# Side-chain swaps in a nanobody against a Streptomyces oxidoreductase-like protein

The target was a Gfo/Idh/MocA-like oxidoreductase N-terminal domain-containing protein from Streptomyces, of which this sequence may be a single domain.

Target sequence: MTGNPNAPLRVALVGYGLAGSVFHAPLIAATEGLTLDTVVTSNEERRAQARAEFPGVRFAASPDELWPRADELDLIVIASPTRPTSDSRRPPSRPVCR

Starting nanobody: QVQLVESGGGSVQAGGSLRLSCAASGTTSSILSMGWFRQAPGKEREGVAALSTIGGITYYADSVKGRFTVSLDNAKNTVYLQMNSLKPEDTALYYCAAFNAIILRLVVTPPDAYWGQGTQVTVSA

The target's site comprised Leu9 and Leu75 through Ile78 in strands, Leu73 and Asp74 in a loop, and Pro63, Trp67 and Ala70 in helices. Numbering is sequential along each chain and follows no antibody scheme.

All structures and outcomes here were computed, and none was measured in a laboratory. Each candidate carried swaps in the binder and was compared with the working design, the best up to that point.

Candidate 1. Leu104→Thr altered a CDR3 residue that lay against the target's Leu73, Asp74 and Ile76 and made a backbone hydrogen bond with Asp74. The binder was expected to bind less tightly. No reliable pose emerged, perhaps because threonine, short and polar, fitted this largely nonpolar patch poorly. The starting design was kept.

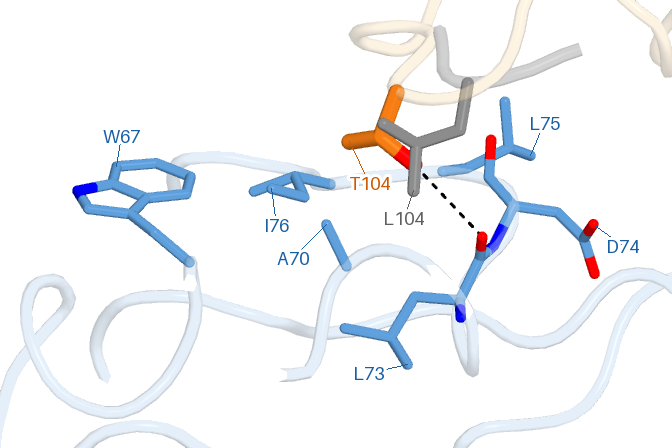
Leu104→Thr near the target's Leu73, Asp74 and Ile76, with the old side chain gray, the new one orange and target residues blue. These views use one predicted model apiece and draw its polar contacts as dashes; the discussion ignores those that don't recur across predictions.

Candidate 2. Arg105→Thr replaced a CDR3 arginine that formed a salt bridge with the target's Asp74 while lying near the like charge of its Arg10. The substitution reduced predicted affinity and was dropped. The binding mode became uncertain, and losing the salt bridge probably outweighed any relief from repulsion.

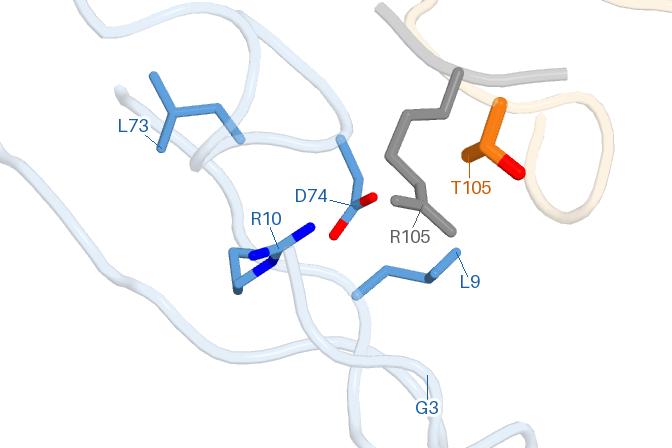
Arg105→Thr beside the target's Arg10 and Asp74.

Candidate 3. Leu32→Arg/Ala101→Val changed a CDR1 contact with the target's Ile78 and a CDR3 contact with its Leu75 and Val77. The pair yielded a tighter binder in the prediction and became the working design. Arg32 only grazed the target's Ile78 and Ser80, while Val101 rested on Val77. Valine may have filled that hydrophobic space better, but neither swap was tested alone.

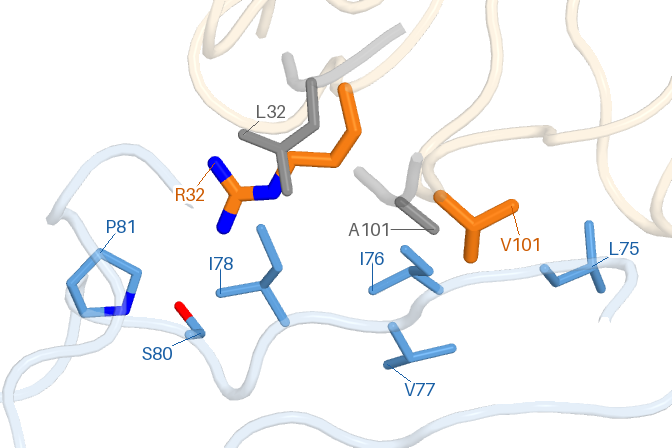
Leu32→Arg/Ala101→Val along the target's Leu75, Val77, Ile78 and Ser80.

Candidate 4. Leu104→Met revisited the side chain covering the target's Leu73, Asp74 and Ile76. Predicted affinity worsened, and the swap was discarded. The binder could not be placed with confidence. Since methionine is also hydrophobic, its greater length and flexibility were the likelier problem.

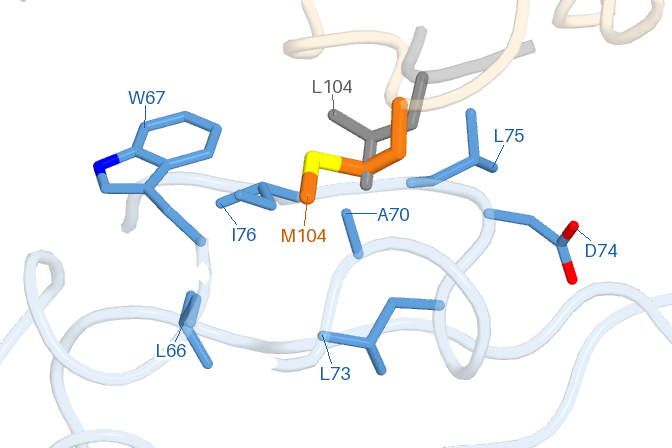
Leu104→Met near the target's Leu73, Asp74 and Ile76.

Candidate 5. Gly56→Lys/Arg105→His combined a CDR2 position lacking steady target contact with the salt-bridge partner of the target's Asp74. The binder was expected to bind far less tightly, and neither swap was kept. No dependable pose was found. Histidine, shorter and mostly uncharged, probably could not maintain the bridge, though the lysine may also have contributed.

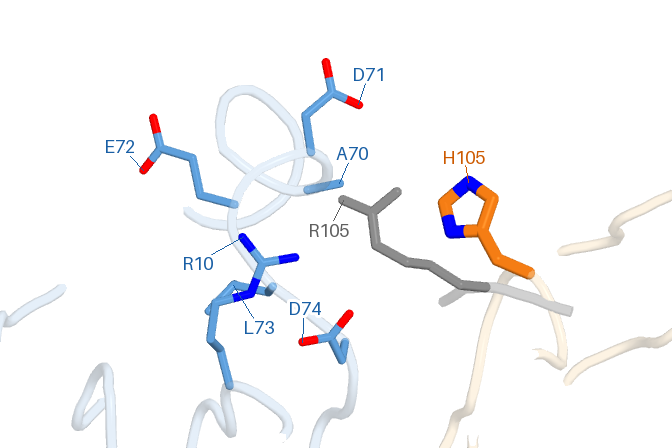
Arg105→His, laid onto the earlier design's pose, near the target's Arg10 and Asp74.

Candidate 6. Ile102→Pro changed a CDR3 residue that touched the target's Ile76 and Ile78 and shared a backbone hydrogen bond with Ile76. The substitution lowered predicted affinity and was rejected. The pose was unresolved. Proline lacks an amide hydrogen and restricts the backbone, so it probably disturbed this strand-like pairing.

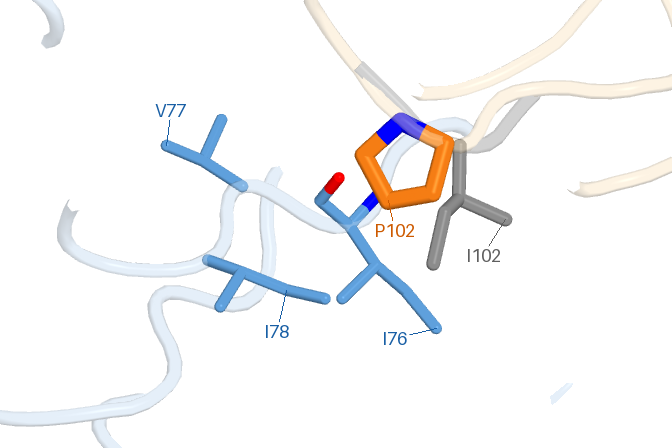
Ile102→Pro, laid onto the earlier design's pose, beside the target's Ile76, Val77 and Ile78.

Candidate 7. Ile57→Trp/Leu104→Ile altered the CDR2 contact with the target's Trp67 and the leucine over its Leu73, Asp74 and Ile76. The result was a looser binder by prediction, and the working design stood. No credible placement remained. Tryptophan may have been too bulky, or isoleucine, branched close to the backbone like threonine, may have fitted badly.

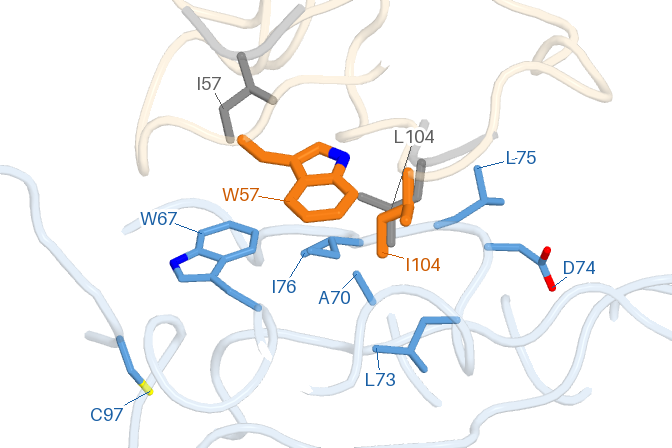
Ile57→Trp/Leu104→Ile near the target's Trp67, Leu73, Asp74 and Ile76.

Candidate 8. Gly56→Thr/Ile103→Pro replaced a glycine with no lasting target contact and a CDR3 isoleucine resting on the target's Leu75. Computed affinity declined, so both swaps were set aside. The binder moved, bringing its Ile54 onto the target's Ile78. Thr56 stayed unengaged and Pro103 merely brushed the target's Asp74 and Leu75, suggesting that lost packing or a constrained loop was the cost.

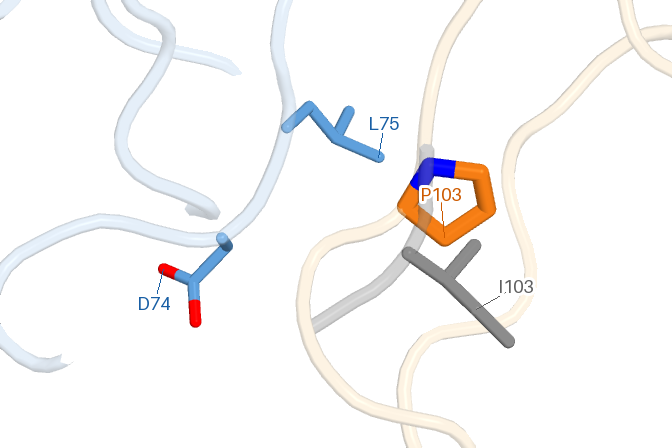
Ile103→Pro beside the target's Asp74 and Leu75.

Candidate 9. Val101→Ile enlarged the side chain on the target's Val77 by one carbon. The binder was expected to bind much less tightly, and valine was retained. The model settled on no clear pose. So large an effect from so small an addition suggested that the space was already full.

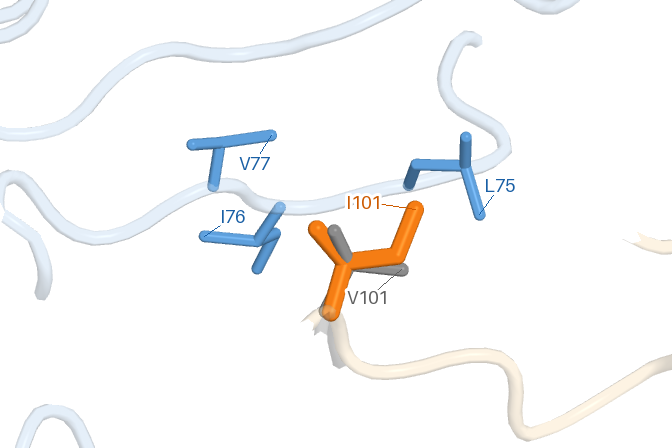
Val101→Ile, laid onto the earlier design's pose, against the target's Leu75, Ile76 and Val77.

Candidate 10. Val101→Glu/Ile103→Phe changed the residues touching the target's Val77 and Leu75, respectively. The substitutions sharply reduced predicted affinity and were abandoned. The complex had no trustworthy arrangement. A carboxylate would be costly to bury against this hydrophobic strand, and the aromatic ring may have added crowding.

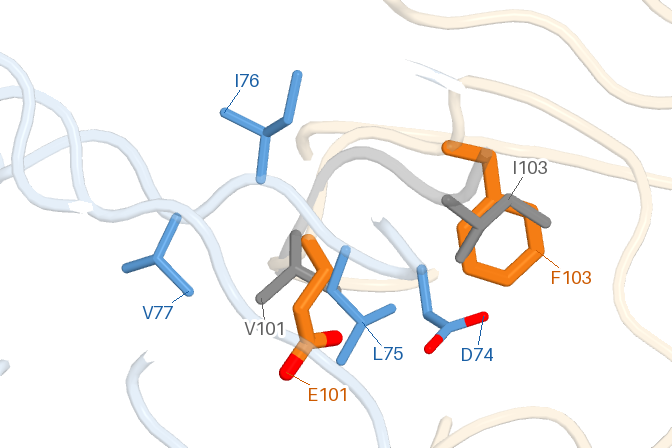
Val101→Glu/Ile103→Phe, laid onto the earlier design's pose, beside the target's Leu75 and Val77.

Candidate 11. Arg32→Phe/Val107→Asp replaced the arginine that grazed the target's Ile78 and Ser80 and a CDR3 valine without steady target contact. The pair gave a tighter predicted binder and became the working design. The pose shifted, with Phe32 packed against the target's Ile78 and Asp107 still unengaged. An aromatic ring plausibly suited isoleucine better than a charged group did, although an indirect effect of Asp107 could not be excluded.

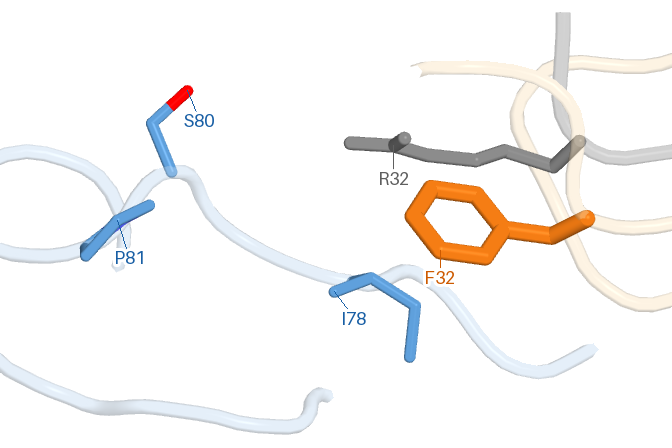
Arg32→Phe near the target's Ile78, Ser80 and Pro81.

Candidate 12. Phe32→Arg/Leu104→Thr changed the ring on the target's Ile78 and the leucine on its Leu73, Asp74 and Ile76. Predicted affinity worsened greatly, and the working design was unchanged. No convincing pose survived. Thr104 had already been unfavorable alone, and giving up a second hydrophobic contact probably compounded the loss.

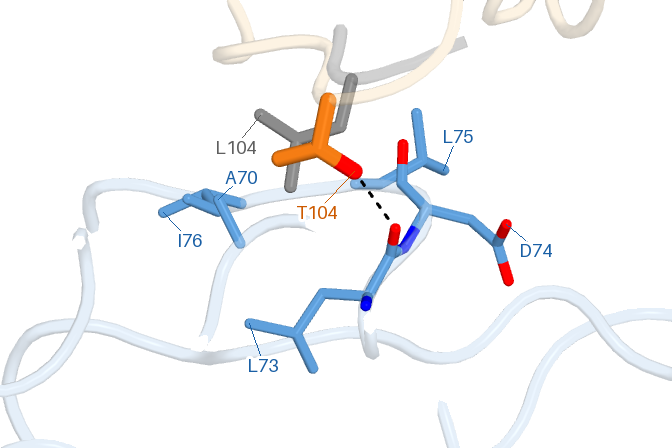
Leu104→Thr among the target's Leu73, Asp74, Leu75 and Ile76.

Candidate 13. Ile102→Val/Arg105→Trp altered the residue packed and hydrogen-bonded against the target's Ile76 and the arginine paired with its Asp74. The binder was expected to bind far more weakly, and the pair was discarded. Its position could not be established. Tryptophan cannot form a salt bridge and valine offers less packing surface, so either could have mattered.

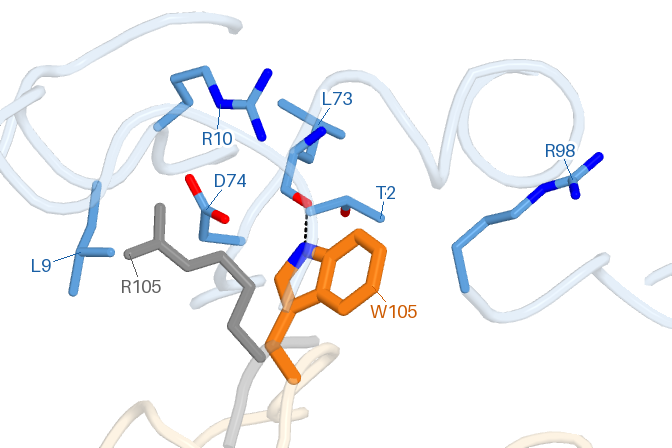
Arg105→Trp near the target's Leu9, Arg10 and Asp74.

Candidate 14. Ile57→Pro/Leu104→Gly replaced the isoleucine on the target's Trp67 and removed the side chain covering its Leu73, Asp74 and Ile76. The substitutions enhanced predicted affinity and were carried forward. In a shifted pose, Pro57 met the target's Trp67 and Ala70, and the binder's Ile54 also reached Trp67. Gly104 kept only the backbone bond to the target's Asp74, while the binder's Arg105 no longer lay near the target's Arg10. Proline often packs well against aromatic rings, and better seating on the helix may have outweighed the missing leucine.

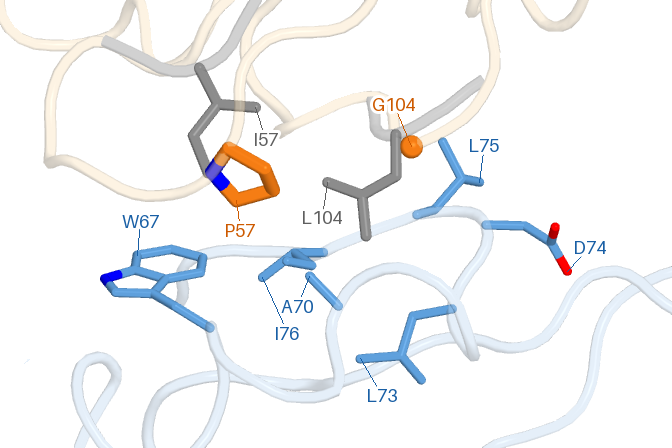
Ile57→Pro/Leu104→Gly near the target's Trp67, Ala70, Asp74 and Ile76.

Candidate 15. Ile54→Arg/Asp107→Pro changed a CDR2 contact with the target's Trp67 and an aspartate with no steady partner on the target. The modelled result was a much looser binder, which was not kept. No well-defined pose was obtained. Arginine may have spoiled nonpolar packing, or proline may have distorted CDR3.

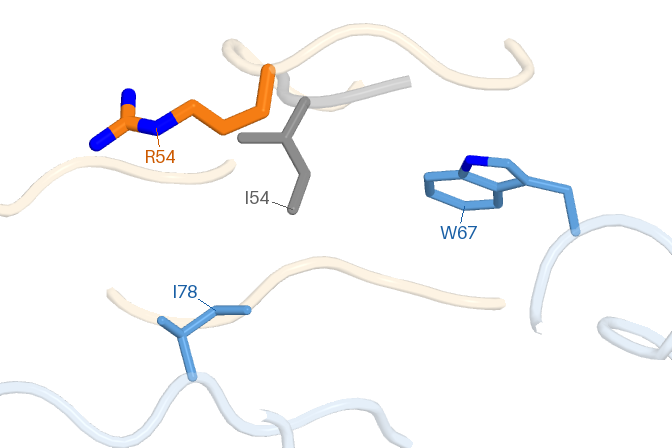
Ile54→Arg near the target's Trp67 and Ile78.

Candidate 16. Val108→Ile lengthened a CDR3 side chain that by now touched only the target's Leu9. Computed affinity improved, and this became the working design. Ile108 contacted the target's Asp74 as well as Leu9. The extra carbon apparently found room here, unlike at position 101.

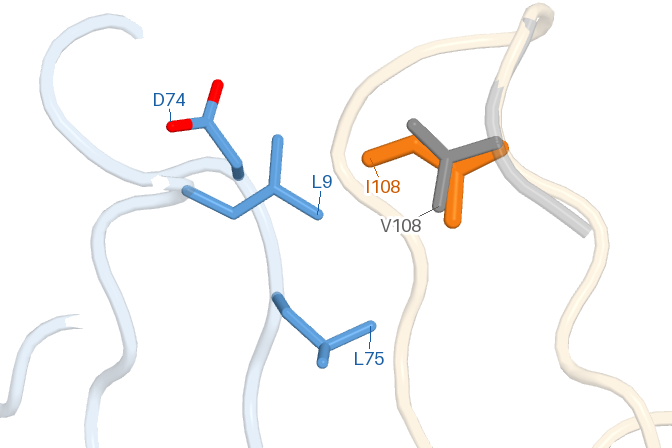
Val108→Ile, with the old binder laid onto the new pose, near the target's Leu9, Asp74 and Leu75.

Candidate 17. Gly104→Leu restored a side chain where only the backbone had engaged the target's Asp74. The binder was expected to bind more tightly, and the swap was adopted. Leu104 again covered the target's Leu73, Asp74 and Ile76 while keeping the hydrogen bond, and a shift in pose brought the binder's Ile54 against the target's Pro63. Leucine's advantage here suggested that the gain in candidate 14 had come from Pro57.

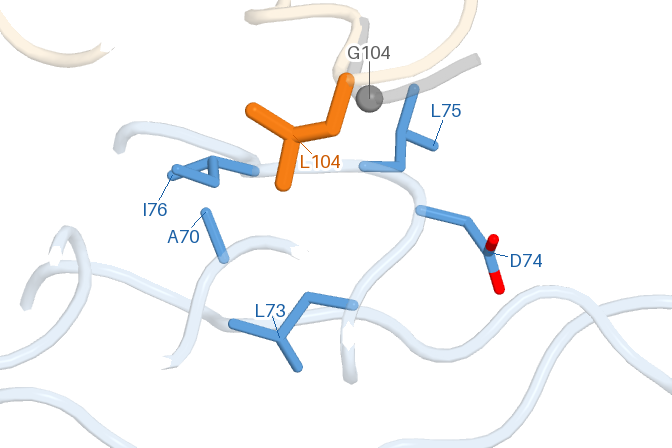
Gly104→Leu beside the target's Leu73, Asp74 and Ile76.

Candidate 17 was the best design overall, with a confidently modelled interface and predicted binding far better than that of the start. Its net changes were Leu32→Phe/Ile57→Pro/Ala101→Val/Val107→Asp/Val108→Ile.

Final nanobody: QVQLVESGGGSVQAGGSLRLSCAASGTTSSIFSMGWFRQAPGKEREGVAALSTIGGPTYYADSVKGRFTVSLDNAKNTVYLQMNSLKPEDTALYYCAAFNVIILRLDITPPDAYWGQGTQVTVSA

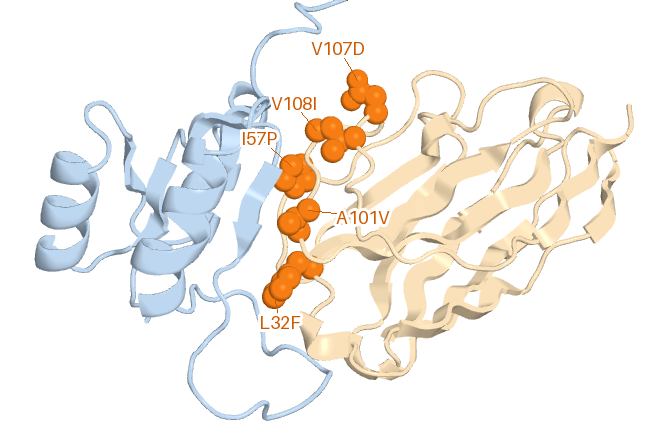
The final complex, with the target pale blue, the binder pale orange and side chains that differ from the start as orange spheres.

The predictions favored a binder whose CDR3 ran along the target's Asp74 to Val77, making backbone hydrogen bonds through Ile102 and Leu104. Its side chains needed to be closely sized and nonpolar: valine at 101 for the target's Leu75 and Val77, leucine at 104 for Leu73 and Ile76, and isoleucine at 108 for Leu9. The binder's Arg105 supplied the salt bridge to the target's Asp74, and every candidate lacking it fared worse. Around this core, the favored designs placed Phe32 on the target's Ile78, and Ile54 and Pro57 on the helical surface of Pro63, Trp67 and Ala70, although those choices were tested only in paired swaps.

The predictions argued against side chains larger than valine at binder position 101, proline at 102, and threonine or methionine at 104. Less certainly, because other swaps accompanied them, they also disfavored proline or phenylalanine at 103, tryptophan at 57, and charged residues at 54 or 101.